# Reading a nanobody interface on a bacterial Rieske protein

The target is a bacterial Rieske domain-containing protein, possibly a single domain of it. The site consists largely of β-strands and their neighboring loops.

Target sequence: MATPTTITGEHSLQRLTAAADRLDGVRRRDLSQGDWVLVTTKNSLYVICALGNDLYQVSGGYFDRKGLSPATTTINGCTWGGTAIKVDIVAGPGLFLEFGNRVLTTRIQNVRVLRAGQSLPH

Starting nanobody sequence: EVQLVESGGGVVQPGRSLRLSCAASGFTVSSYLMSWVRQAPGKGLEWIGDIVGMGITVYNPSLKSLVTISRDDSTNTLYLQMNSLRAEDTAIYYCAKYSLLNLFQADLWGKGTLVTVSS

In silico complex, binder last:
Amino acid sequence: MATPTTITGEHSLQRLTAAADRLDGVRRRDLSQGDWVLVTTKNSLYVICALGNDLYQVSGGYFDRKGLSPATTTINGCTWGGTAIKVDIVAGPGLFLEFGNRVLTTRIQNVRVLRAGQSLPH
Amino acid sequence: EVQLVESGGGVVQPGRSLRLSCAASGFTVSSYLMSWVRQAPGKGLEWIGDIVGMGITVYNPSLKSLVTISRDDSTNTLYLQMNSLRAEDTAIYYCAKYSLLNLFQADLWGKGTLVTVSS
Repeated sequence: MATPTTITGEHSLQRLTAAADRLDGVRRRDLSQGDWVLVTTKNSLYVICALGNDLYQVSGGYFDRKGLSPATTTINGCTWGGTAIKVDIVAGPGLFLEFGNRVLTTRIQNVRVLRAGQSLPH
Repeated sequence: EVQLVESGGGVVQPGRSLRLSCAASGFTVSSYLMSWVRQAPGKGLEWIGDIVGMGITVYNPSLKSLVTISRDDSTNTLYLQMNSLRAEDTAIYYCAKYSLLNLFQADLWGKGTLVTVSS
């Protein structure tokens, strides 16, 4: 028995990952100060901390490449490619996140919320 | 090829401390969500904690006072510091990497390092 993925029994890694919540997106009103939002695109990981008062601390992706991490910014919301922005969505799979500085991510692949003081199933 | 190798396990007396290492090759650990996980004999996997981004850590609340996860980006290595070890901390300890496509299922695991807490 060499790796965790080959460990026998009902306590395999698959059970940890199957207990994880599937999140289709994260609404602004569902975040509390101290919550972390992990947002992935094809090539980047953004790490976002809700600071309260509609402010966010962001690192990763564009901000890393420009030497700006960590940056404090607002989040304008998400777009799916039309003319409208969903101001109530902080991040959602298949959408594009626009930060307050007008930086737009490429298409979001995955979103995971890490709640302050909360245990995370894996 | 990408690889994770855990080390630092062994037999240790109750009440002592131990630091485990996870050396990564083929990718930059600071670019991914990484976890420490353990499995006691005959039991399921237990999540210990995550490290991500600029060193942000999140812990299993039941273990938070006993463990510390850190990372050395210059050596591409994760660490798990465990304090006040007890017999129930006897387990195989693994580090795990998550892909950018799925933050809920690790795509790479090490072979593990065995920690035995015994007098």

Numbering runs sequentially along each chain rather than following an antibody scheme. Every structure and outcome here is a computed prediction, untested at the bench. Each mutant edits the binder and is compared with the parent, the best design so far.

## 1. V52→L/F104→N

What happens with a longer side chain in CDR2 and an amide replacing a ring in CDR3?

Result: The pair is predicted to be very harmful. In the parent, V52 rests against target L38, and F104 against target A20 and R112. The mutant cannot be placed reliably, and either edit could be responsible.

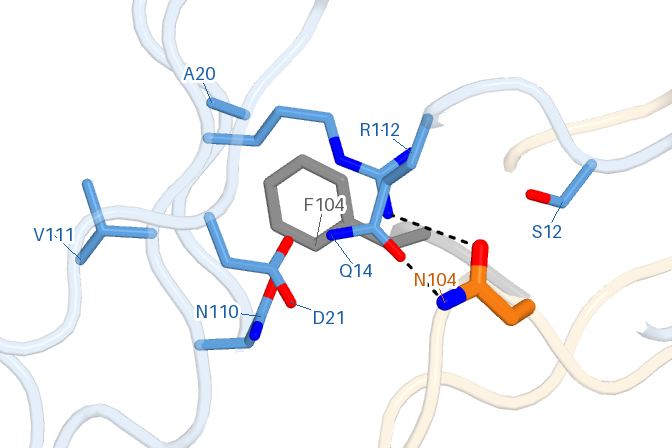
F104→N near target A20 and R112, with the old side chain gray, the new one orange and target residues blue. These views use one predicted model apiece and draw its polar contacts as dashes; the description keeps to bonds found in a majority of the models.

## 2. Y32→W/F104→T

How does a larger CDR1 ring fare alongside threonine in CDR3?

Result: This mutant greatly underperforms in silico. The parent's Y32 only grazes target L45, while F104 meets target A20 and R112. No dependable pose emerges. Losing F104 is a plausible shared cause with mutant 1, though neither isolates it.

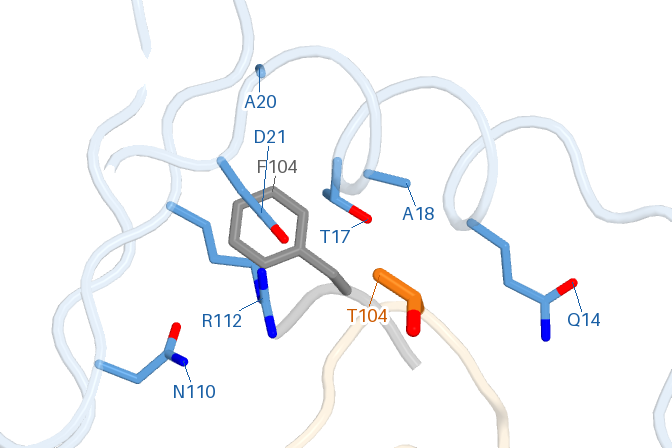
F104→T near target A20, D21 and R112.

## 3. V58→G

What if this CDR2 position has no side chain?

Result: The edit is predicted to be severely harmful. Valine touches target L114 and L120, whereas the glycine mutant finds no clear placement. Glycine probably gives up useful hydrophobic contact and may also loosen the backbone.

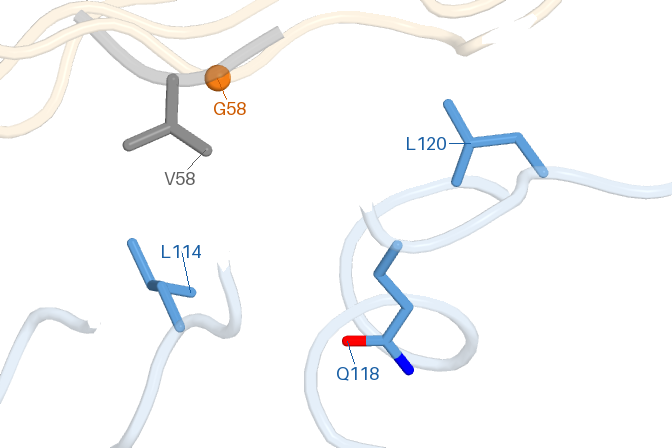
V58→G near target L114 and L120.

## 4. D50→T/L100→Y

What follows from a neutral residue in CDR2 and an aromatic one in CDR3?

Result: In silico, the mutant underperforms by a wide margin. The parent's D50 forms a salt bridge with target R112. Its L100 lies against target T40, N43 and S44, with a backbone hydrogen bond to T40. The mutant's pose is uncertain, and lost charge pairing or crowding could each contribute.

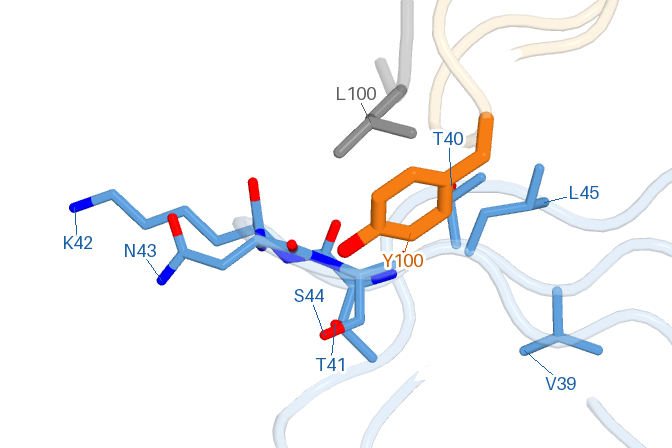
L100→Y, overlaid on the parent's pose, near target T40, N43 and S44.

## 5. D50→R

How does reversing this CDR2 charge play out?

Result: The reversal is predicted to be very harmful. Arginine replaces the acidic partner of target R112, and no convincing complex forms. Repulsion or added bulk may be the cause.

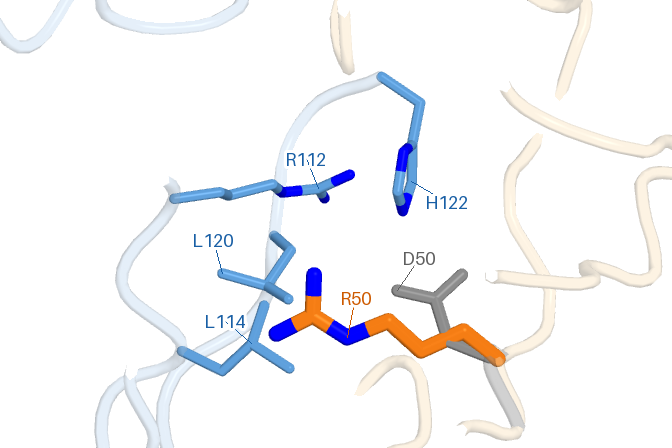
D50→R, overlaid on the parent's pose, near target R112 and L114.

## 6. A106→P

What does proline do at this CDR3 position?

Result: It outperforms alanine in silico, and this mutant becomes the parent. Neither residue holds a steady target contact here, so direct contacts do not explain the gain. The pose shifts, perhaps because proline restricts the loop's shape.

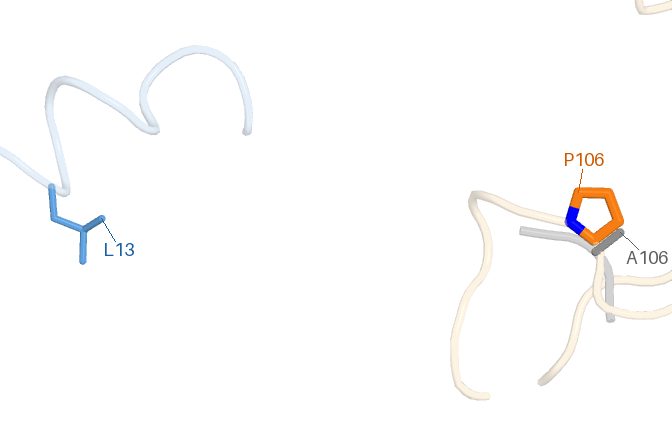
A106→P near target L13.

## 7. L100→Y/L103→N

What if two CDR3 leucines become tyrosine and asparagine?

Result: Together the edits are predicted to be strongly harmful. The parent's L100 sits by target T40, N43 and S44. Its L103 nestles among target L38, T40, N110 and R112, making backbone hydrogen bonds to N110 and R112. The mutant has no trustworthy pose. L100→Y also appears in mutant 4, but never alone.

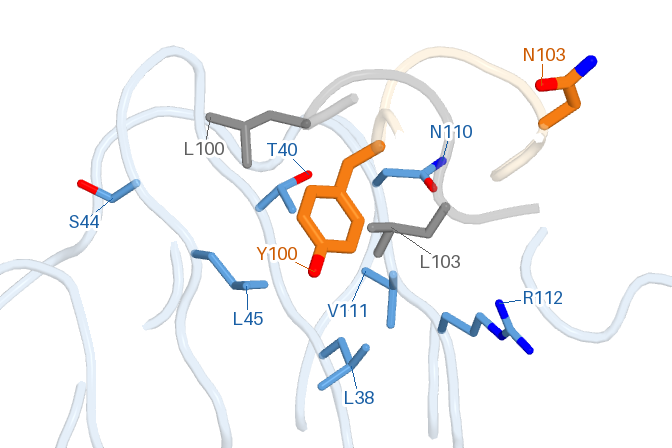
L100→Y/L103→N, overlaid on the parent's pose, near target L38, T40, N110 and R112.

## 8. F104→Y/Q105→E

How does CDR3 respond to an added hydroxyl and a negative charge?

Result: The pair is predicted to be helpful, and both edits carry forward. F104 leans on target R112. In a shifted pose, Y104 keeps that contact, reaches target R22 and hydrogen-bonds to the backbone of target V111, which binder L103 now also touches. Position 105 has no stable contact before or after. The hydroxyl is an attractive explanation, but its effect is not isolated.

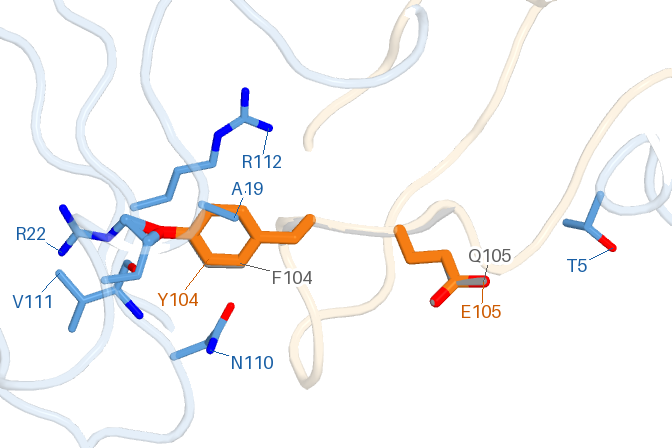
F104→Y/Q105→E near target R22, V111 and R112, with the parent overlaid on the mutant's pose.

## 9. S35→Q/L101→Y

What comes of enlarging one residue in CDR1 and another in CDR3?

Result: The mutant underperforms badly in silico. The parent's S35 has no lasting target contact, and L101 meets target Q109. With no reliable new pose, the contacts leave the loss unexplained.

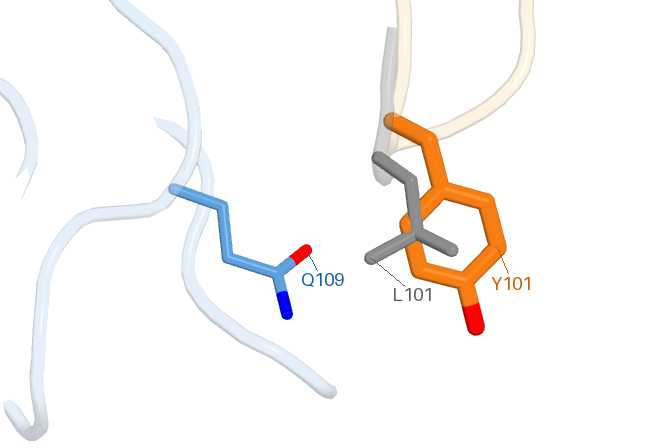
L101→Y near target Q109.

## 10. V58→F

How does an aromatic ring compare with valine in CDR2?

Result: Phenylalanine outperforms valine in silico and joins the parent. Here V58 contacts only target L114, while F58 spans target W36, L114, R115, A116 and L120. As the pose shifts, binder L45 gains target I7 and binder P61 gains target S119, but D50 loses its salt bridge to target R112. Fuller coverage of a hydrophobic patch likely outweighs that loss, consistent with the glycine result.

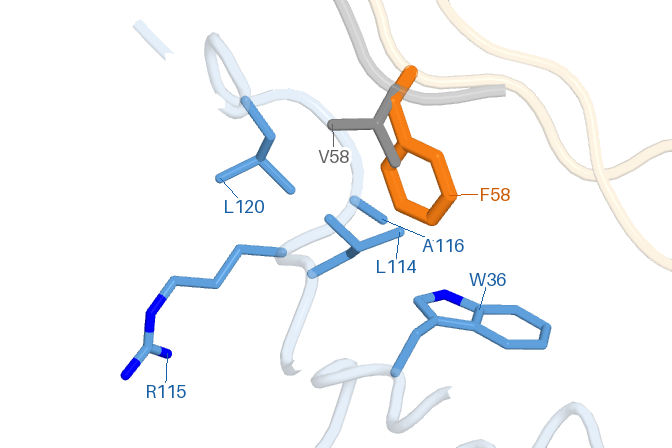
V58→F near target W36, L114 and L120.

## 11. D50→L/Y59→F

What if two CDR2 side chains become nonpolar?

Result: The combination is predicted to be highly harmful. D50 now lacks a steady target partner, and Y59 merely brushes target S119, L120 and H122. These sparse contacts do not explain why the mutant lacks a credible pose.

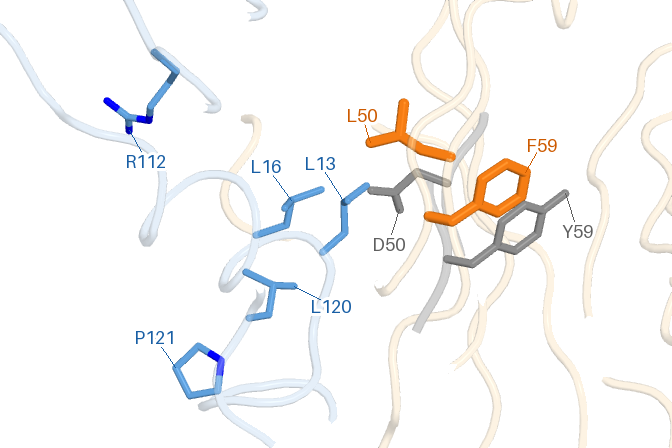
D50→L/Y59→F near target R112, L120 and P121.

## 12. M54→S/Y104→N

How do smaller polar residues fare in CDR2 and CDR3?

Result: They underperform sharply in silico. The parent's M54 lies across target S59, S69 and P70, while Y104 engages target R112 and the V111 backbone. The mutant's placement is unresolved, possibly because both patches lose contact.

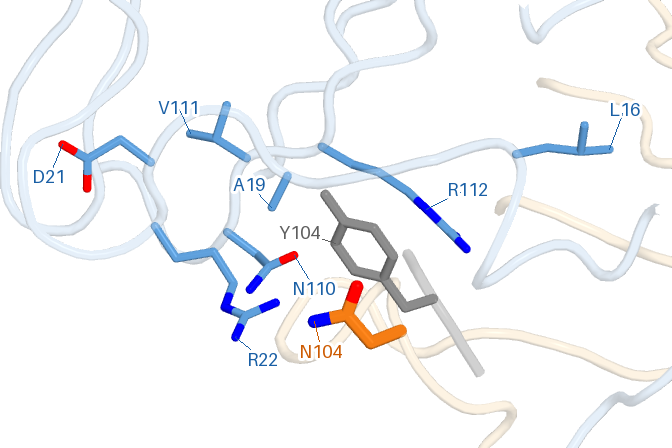
Y104→N near target V111 and R112.

## 13. S31→L/F58→E

What is the effect of leucine in CDR1 with glutamate in CDR2?

Result: This pairing is predicted to be very harmful. The parent's S31 only skims target L45, whereas F58 covers the patch around target W36, L114 and L120. No clear pose remains. Charge on that greasy surface is the likelier culprit, although S31→L may contribute.

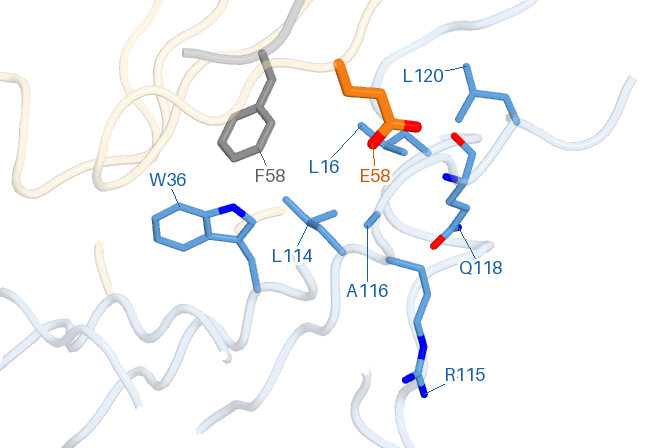
F58→E near target W36, L114 and L120.

## 14. M54→T

What does a short, branched side chain do at this CDR2 position?

Result: Threonine greatly underperforms in silico. Methionine fits against target S59, S69 and P70, but threonine scarcely reaches S59 and S69. The pose shifts, and a new contact between binder W109 and target P4 does not compensate. Methionine's flexible, nonpolar reach probably matters.

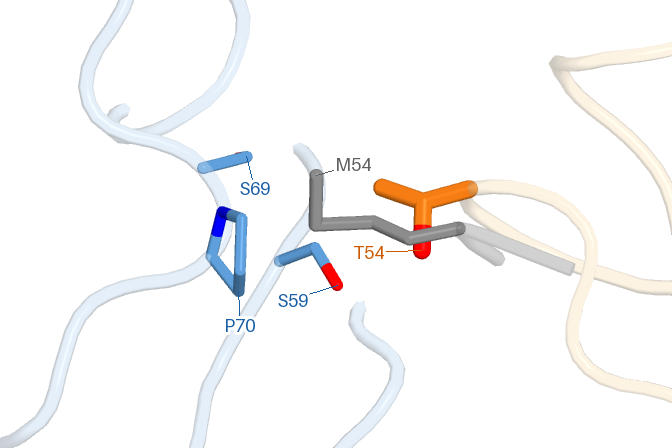
M54→T near target S59, S69 and P70.

## 15. Y104→N

How does this CDR3 edit behave alone?

Result: It is predicted to be harmful. Tyrosine's contact with target R112 and its bond to the V111 backbone give way to a hydrogen bond with target D21. The pose moves, and binder P61 leaves target S119. The new bond apparently cannot replace what tyrosine provides. The loss is milder than in mutant 12, suggesting that M54→S adds harm there.

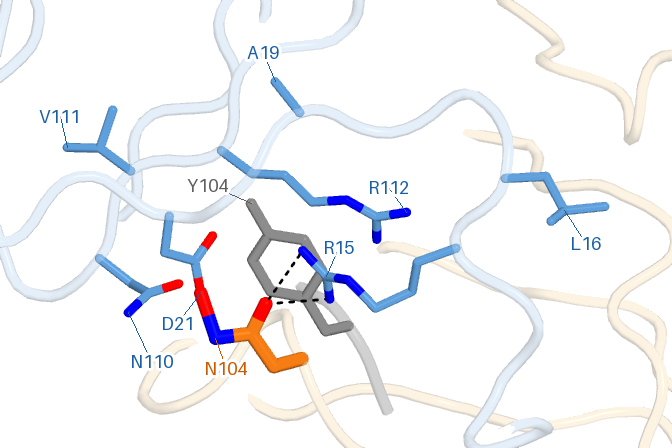
Y104→N near target D21, V111 and R112.

## The best design and what the target wants

Mutant 10 is the overall best, carrying V58→F/F104→Y/Q105→E/A106→P. It far outperforms the start in silico, though its interface is predicted with only moderate confidence.

Final sequence: EVQLVESGGGVVQPGRSLRLSCAASGFTVSSYLMSWVRQAPGKGLEWIGDIVGMGITFYNPSLKSLVTISRDDSTNTLYLQMNSLRAEDTAIYYCAKYSLLNLYEPDLWGKGTLVTVSS

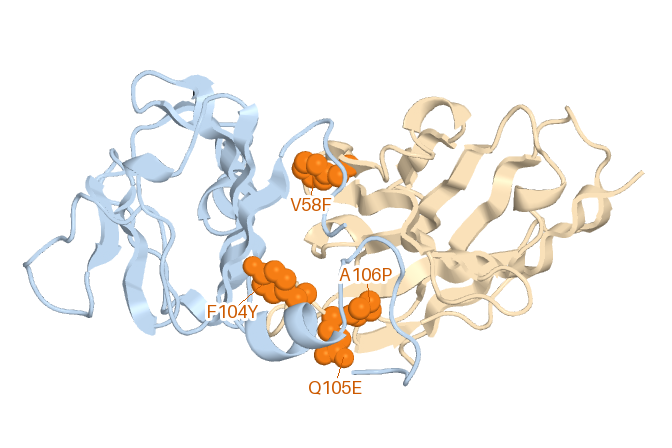
The final complex, with the target pale blue, the binder pale orange and side chains that differ from the start as orange spheres.

In CDR2, the predictions favor an aromatic ring at 58 over target W36, L114 and L120, and methionine at 54 against target S59, S69 and P70. In CDR3, they favor tyrosine at 104, beside target V111 and R112, and proline at 106, which touches target I7 in the final complex. Binder L100 and L103 supply close packing and backbone hydrogen bonds, though their side-chain preferences rest on paired edits.

The predictions disfavor glycine at 58, arginine at 50, and short polar residues at 54 or 104. With less certainty, they also argue against a negative charge at 58 and for keeping D50 even without its salt bridge.